Antibody Fv designs against Serratia steroid delta-isomerase

The target is steroid delta-isomerase from Serratia, whose residues carry no prefix: MNHRTLRPEELVQQQLEAHNARDIDAFLACWAEDAQYYQHPDKLLASGKAELREYHIARFREPSLFAERVKRIVVANKVVDQLRVTRNFPNGRGSMDVLVIYEITQGKIARAWITVGPCVVDEGAL

The starting Fv has a heavy (H:) and a light (L:) chain, each numbered sequentially: VH: QVQLQESGPGLVKPSETLSLTCTVSGFLDPLEFWHWVRQAPGKGLEWLGVILLRENKLYNTPFTSRLTISVDTSKNQFSLKLSSVTAADTAVYYCARGEFTYLDHWGQGTLVTVSS VL: EIVLTQSPDFQSVTPKEKVTITCRASQSVYGSLHWYQQKPDQSPKLLIKHASELHSGIPSRFSGSGSGTDFTLTINSLEAEDAATYYCQQGDGKPYTFGQGTKLEIK

Modelled complex:
Amino acid sequence: MNHRTLRPEELVQQQLEAHNARDIDAFLACWAEDAQYYQHPDKLLASGKAELREYHIARFREPSLFAERVKRIVVANKVVDQLRVTRNFPNGRGSMDVLVIYEITQGKIARAWITVGPCVVDEGAL
Amino acid sequence: QVQLQESGPGLVKPSETLSLTCTVSGFLDPLEFWHWVRQAPGKGLEWLGVILLRENKLYNTPFTSRLTISVDTSKNQFSLKLSSVTAADTAVYYCARGEFTYLDHWGQGTLVTVSS
Amino acid sequence: EIVLTQSPDFQSVTPKEKVTITCRASQSVYGSLHWYQQKPDQSPKLLIKHASELHSGIPSRFSGSGSGTDFTLTINSLEAEDAATYYCQQGDGKPYTFGQGTKLEIK
């Protein structure tokens, strides 16, 4: 029983906020039950909510995890986010560039593709 | 689903370089941590170091001058080089995949003996 | 370096009994304490992560508890295949360190 279907970018924003709040249940609620998550172009990382949970839950334990949206592009049912993700790297806290393409179908994220770019460790971080 | 397999010479002479390769089934996920751990015969586990991506690495303090960990993403491999070995470096060497603080997938292990 | 001290070093145990292994850290590791099982001639296997979270595929007779400096692995109703050496490992400080191990033997 839904009054309103979120626009694709609103759903992706809700998912991003859940990620940054480390709320795994709210995060997964944005995804389709049979959603598929790839490293671009075709390396399957997770299929279905159970695998998506296992893939993401460990990272939610990182003390510095935070994904900043740098830019968002919306075309039809596709949302592309350029993110700067803060993580705890082996040699210190830092950030990495990430691009994610989201495909929204029937009000849920049905597929997504991630590309991981360069990372930088913070100078003088603990 | 991921499987790791160590390979390399089982016997290395003192003062030479120990060199091992870990082959990862599937692919080297750039969001995961890739570790080396060793275990001397009859002893406990000793963490050697970790790499995330090509340049984000950290070595256990006693090994910083002797240890190199590197990645070859085109071959889905990461490797260990330990220079100037002595008998004290005789151990079973494990490669492992980890999350932020723990190691959830381990290779089979390979014994390397340092002997003249 | 954070030293982890396990107790006991060795224990001979009877099937179906409850077994408790402790791990004490030389300083707080908060919740970053993990447990591994290593059977003879095998690689370690992750059992418990973050002190108390059961790893996927691990039997529910295994449980973990504790925080800060004092941690416990419990095997509720021991089975014969649980004969192994158990290690704790901390991931709070660098270098990551392991306890010295606890060997469990059956009968």

All structures and binding effects described here are computed predictions, not measurements.

Relative to the starting Fv, the first design, H:D29S, is predicted to bind worse. H:D29, in CDR-H1, forms a hydrogen bond with Y55 on a target helix. With serine there, the complex cannot be modelled reliably, so the new contacts are unknown. The shorter, uncharged side chain may be a poor stand-in for a carboxylate facing the tyrosine hydroxyl. The starting Fv remains the current lead.

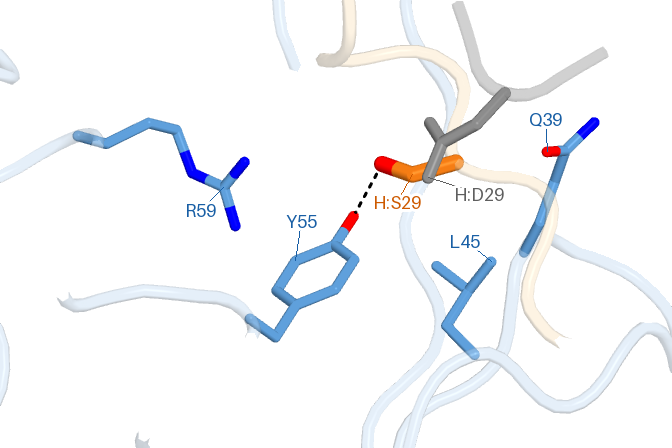
H:D29S near target Y55 and R59, with the old side chain in gray, the new one in orange and target residues in blue. Dashes in these pictures mark polar contacts in a single prediction; only those that persist from model to model count as bonds in the text.

H:P30S is expected to leave binding about as it is. This CDR-H1 proline rests against the strand residues Q39 and V116. Serine instead hydrogen-bonds to Q39, both with its side chain and through the backbone, and neighbouring H:L31 picks up I114. The new interactions seem to offset the lost packing, and the substitution is not carried forward.

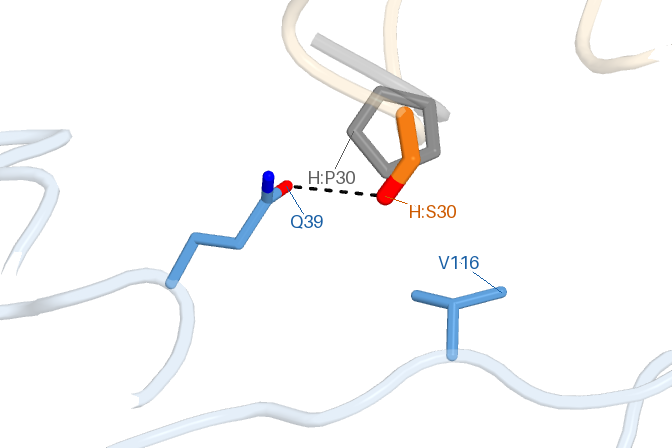
H:P30S beside target Q39 and V116.

Were the binder to take on H:L52F, the predicted result would be a large improvement in binding. In CDR-H2, leucine lies against F89 and P90, where a target strand turns into a loop, and phenylalanine keeps both while reaching N91. Elsewhere, H:L53 gains contact with F89, H:F100 meets R61, and L:K94 hydrogen-bonds to the P90 backbone. A broad aromatic face suits phenylalanine and proline rings, and it may seat the whole loop more snugly. This design becomes the current lead.

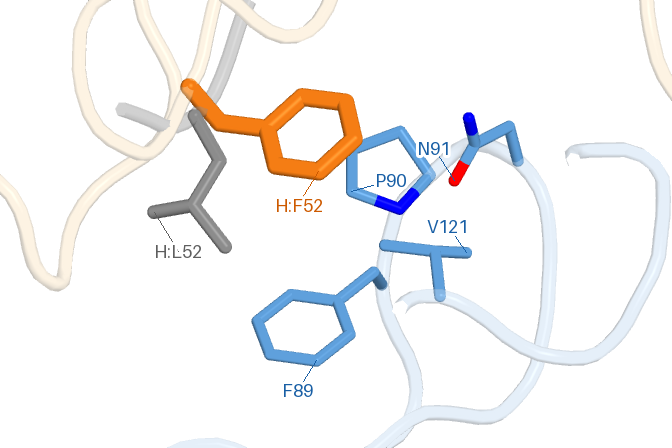
H:L52F with target F89, P90 and N91.

The predicted affinity class for H:F100Y is improved. In the current lead, this CDR-H3 phenylalanine touches R61, E62 and P63, where a target helix runs into a loop. Tyrosine covers the same residues and N88 as well. Its hydroxyl plausibly suits these polar surroundings, although no specific hydrogen bond appears. The substitution joins H:L52F in the current lead.

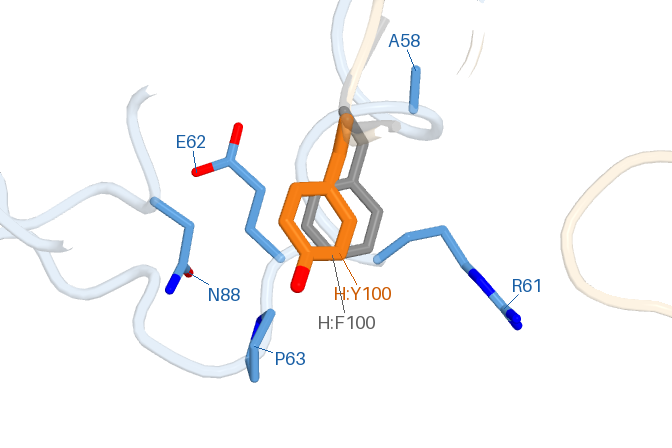
H:F100Y with target R61, E62, P63 and N88.

The combination of H:F27H, H:Y100L and L:K94G is evaluated for its effect on binding, and the computed call is strongly unfavorable. Beforehand, H:F27 in CDR-H1 covers Q39, K43 and L45, H:Y100 covers R61 to P63 and N88, and L:K94 in CDR-L3 touches P90 and bonds to its backbone. The variant yields no trustworthy bound structure. Smaller side chains at three separate patches could remove much of the packing, but the loss cannot be assigned to any one of them. None is kept.

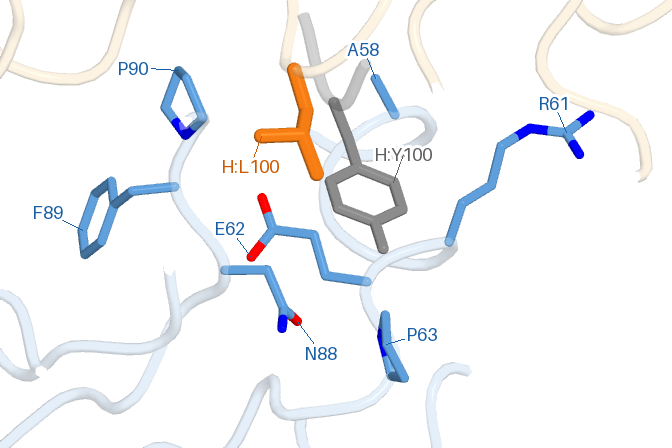
H:Y100L with target R61, E62, P63 and N88.

Let's talk about H:K57T, L:S32E and L:K94N, made together. They are predicted to help binding. Neither H:57 in CDR-H2 nor L:32 in CDR-L1 has a persistent target contact before or after, and L:N94 gives up lysine's interactions with P90 and only grazes L126. The contacts therefore do not explain the gain. All three substitutions make the Fv more negative, which might suit a site containing R59, R61 and R87, but their individual effects are unknown. All three enter the current lead.

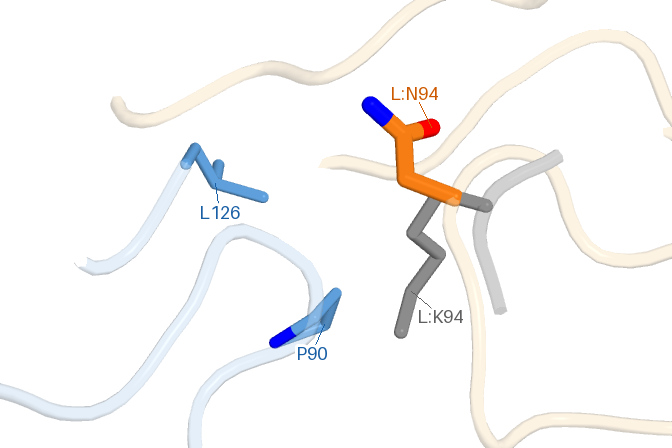
L:K94N with target P90 and L126.

Relative to the current lead, H:F27Y is predicted to bind about the same. Tyrosine lies across Q39, K43 and L45 just as phenylalanine does, and adds a hydrogen bond to Q39. The ring appears to do the useful work, while the new bond may only repay the cost of taking polar groups out of water. H:F27 stays.

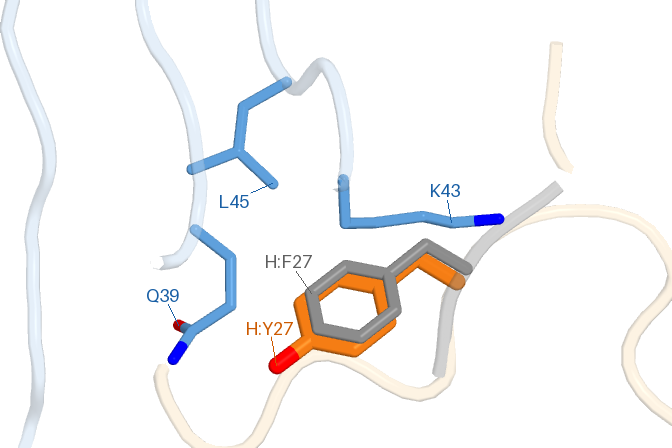
H:F27Y with target Q39, K43 and L45.

H:F27D is expected to weaken binding greatly. Aspartate retains contact with K43 but loses the ring's hold on Q39 and L45. H:D29 now touches L45, H:P30 touches Q39 and H:N76 hydrogen-bonds to K43, yet these do not compensate. Despite the lysine's positive charge, this strand surface seems to favor a broad ring over a small acid. The current lead is unchanged.

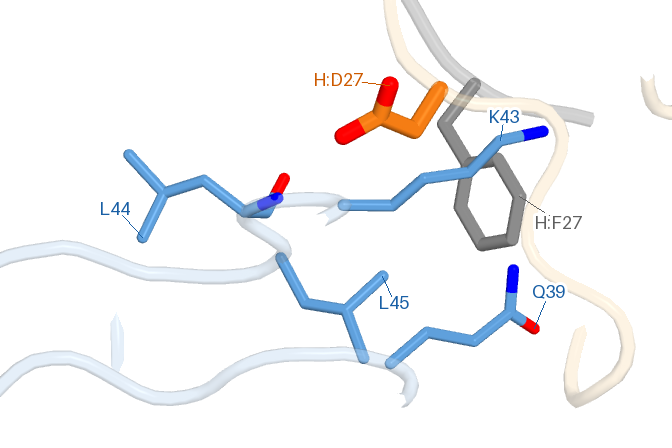
H:F27D with target Q39, K43, L44 and L45.

Were the binder to take on L:Y96L, the modelled result would be a large loss of binding. This CDR-L3 tyrosine only brushes P90, and leucine makes no lasting target contact. The effects spread further, however: H:F52 loses N91 and H:Y100 loses R61, while H:P30 gains Q39. L:96 typically lies where the heavy and light domains meet, so the tyrosine may brace the heavy-chain loops from behind. L:Y96 is retained.

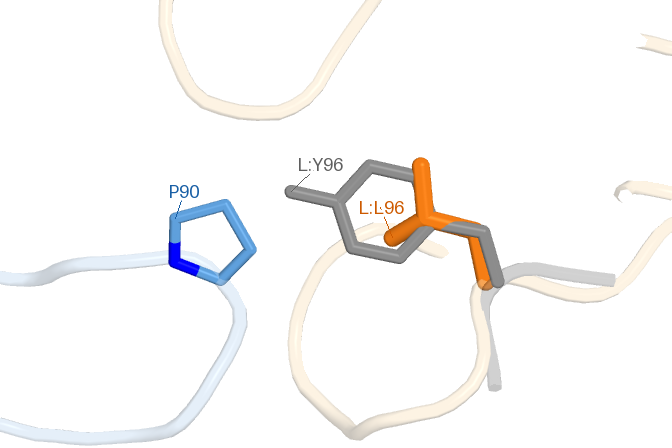
L:Y96L beside target P90.

The predicted affinity class for H:Y100F is severely compromised. Phenylalanine still meets R61, E62, P63 and N88, and the only contact lost is between H:F33 and R87, which hardly accounts for the size of the drop. The direction agrees with the earlier gain from tyrosine. Since both rings reach N88 here, the hydroxyl's advantage probably lies elsewhere, perhaps in its polarity or in positioning nearby side chains. The current lead keeps H:Y100.

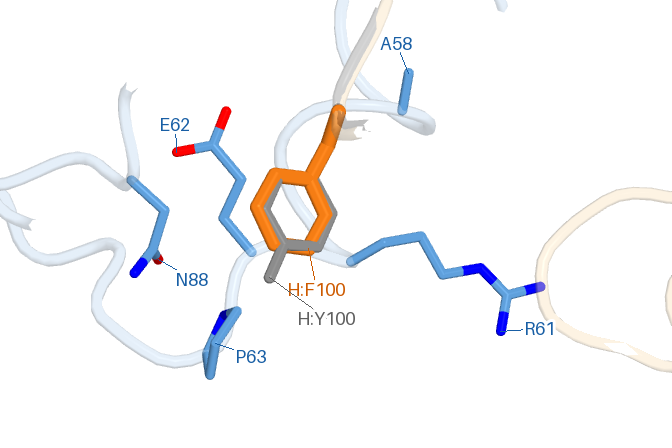
H:Y100F with target R61, E62, P63 and N88.

A design combining H:F27R, H:P30Y and H:F52N is evaluated for binding, and the predicted call is strongly unfavorable. It replaces the ring over Q39, K43 and L45, a proline that now only skims Q39, and the ring against F89, P90 and N91. No dependable model of the complex emerges. Losing both phenylalanines is a plausible cause, and removing proline could also loosen CDR-H1, but these effects cannot be separated. The design is set aside.

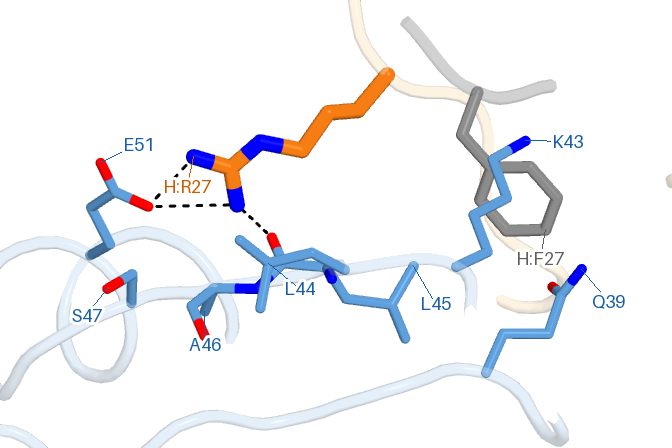
H:F27R with target Q39, K43, L45 and their neighbours.

Let's talk about H:F52T. It is predicted to hurt binding. Where phenylalanine spans F89, P90 and N91, the small, branched threonine hardly reaches F89. Adjacent H:L53 also loses F89, M96 and C119, which suggests that the ring helps hold CDR-H2 against the target. New CDR-H1 contacts, from H:P30 to Q39 and V116 and from H:L31 to Y55, do not make up the difference. H:F52 stays.

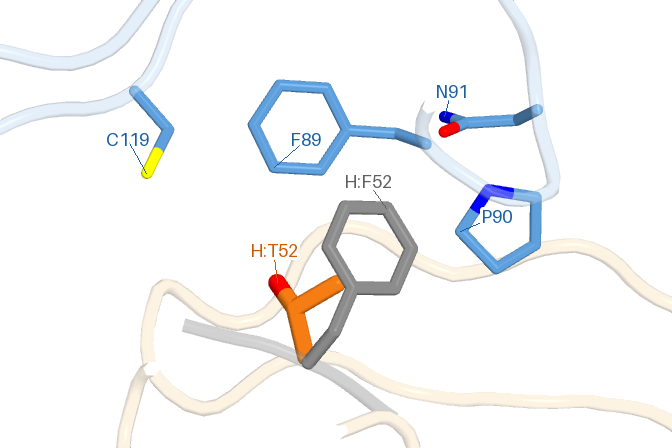
H:F52T with target F89, P90, N91 and C119.

Relative to the current lead, the reversion H:F52L is expected to bind worse. Leucine holds F89 and P90 but not N91, and H:L53 comes away from F89 and M96, although H:P30 gains V116 and H:L31 gains Y55. This mirrors the earlier leucine-to-phenylalanine result and implies that hydrophobicity alone is insufficient here, with the ring's reach and flat shape also mattering. The reversion is not adopted.

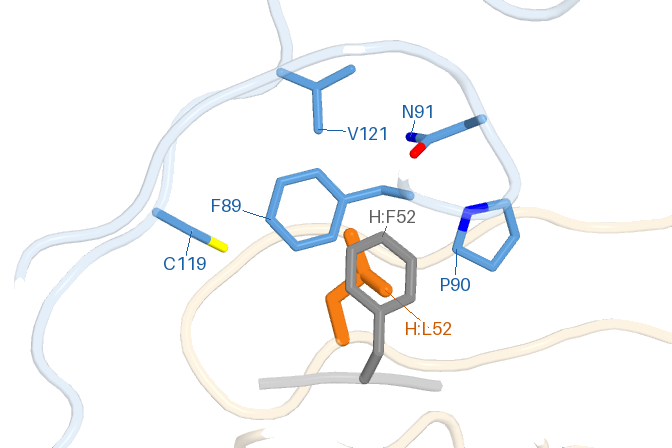
H:F52L with target F89, P90, N91 and C119.

H:F33W is expected to weaken binding sharply. In CDR-H1, H:F33 nestles against R87, F89 and P90, sharing the last two with H:F52. The tryptophan variant cannot be placed on the target with confidence, so its contacts offer no explanation. The larger indole may simply not fit a space that phenylalanine already fills. The current lead keeps H:F33.

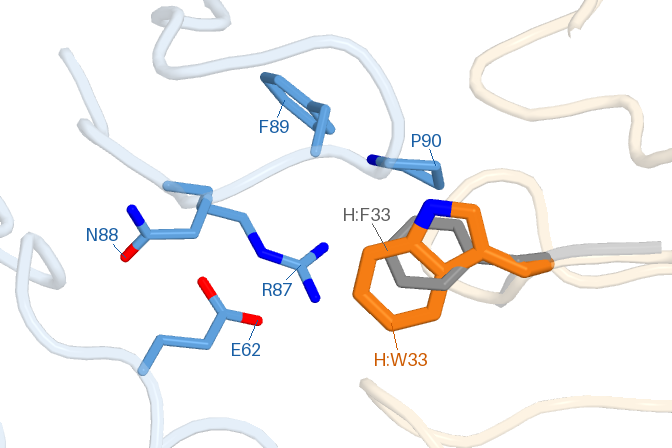
H:F33W with target R87, N88, F89 and P90.

Were the binder to take on H:D29L, the predicted result would be a large loss of binding. Leucine is similar in shape to aspartate, but its side chain cannot hydrogen-bond to Y55, and the bound arrangement becomes uncertain. Since both small, polar serine and nonpolar leucine do worse, the carboxylate itself is probably what this position needs. The substitution is dropped.

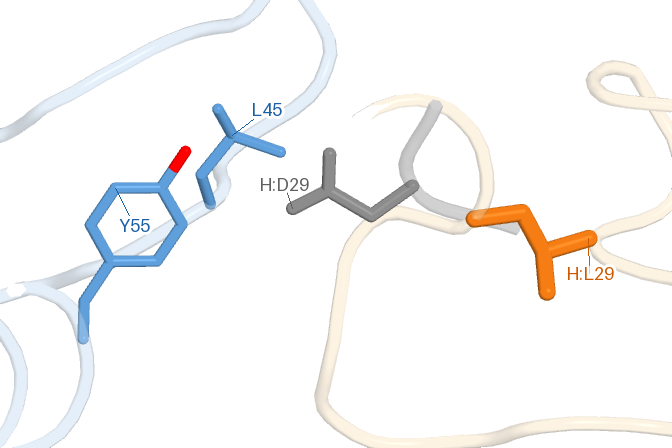
H:D29L with target L45 and Y55.

The best design overall carries H:L52F, H:K57T, H:F100Y, L:S32E and L:K94N, and is predicted to bind far better than the starting Fv, with a confidently modelled interface: VH: QVQLQESGPGLVKPSETLSLTCTVSGFLDPLEFWHWVRQAPGKGLEWLGVIFLRENTLYNTPFTSRLTISVDTSKNQFSLKLSSVTAADTAVYYCARGEYTYLDHWGQGTLVTVSS VL: EIVLTQSPDFQSVTPKEKVTITCRASQSVYGELHWYQQKPDQSPKLLIKHASELHSGIPSRFSGSGSGTDFTLTINSLEAEDAATYYCQQGDGNPYTFGQGTKLEIK

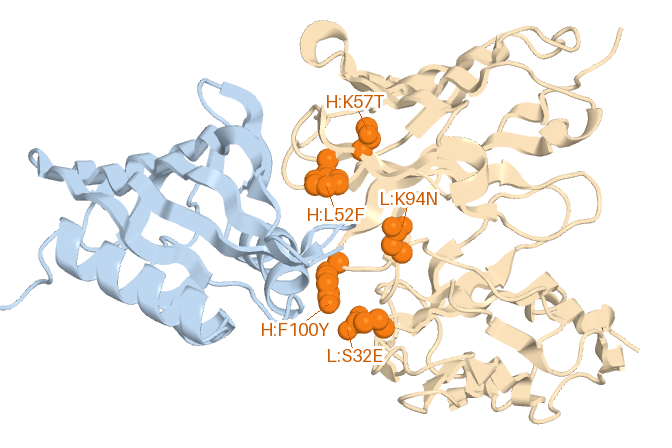
The whole final complex, with the target in pale blue, the binder in pale orange and side chains that differ from the start as orange spheres.

The predictions favor a binder that sets aromatic rings of suitable size on three patches of this target. The stretch from F89 to N91 is best served by phenylalanine at H:52 and H:33, with L:Y96 as likely support. The patch of R61, E62, P63 and N88 prefers tyrosine to phenylalanine at H:100. The surface of Q39, K43 and L45 accepts either ring at H:27. Alongside these, aspartate is favored at H:29, opposite Y55, while H:30 tolerates proline or serine.

The best model also keeps H:L31 against R59, M96 and V116, H:L53 against F89, M96 and C119, and salt bridges from H:E32 to R59 and from L:E53 to R61, although no design varies these positions. The more negative rim made by H:T57, L:E32 and L:N94 is favored as a set. The predictions argue against a small acid at H:27, serine or leucine at H:29, tryptophan at H:33, smaller nonaromatic residues at H:52 or L:96, and removing the hydroxyl of H:Y100.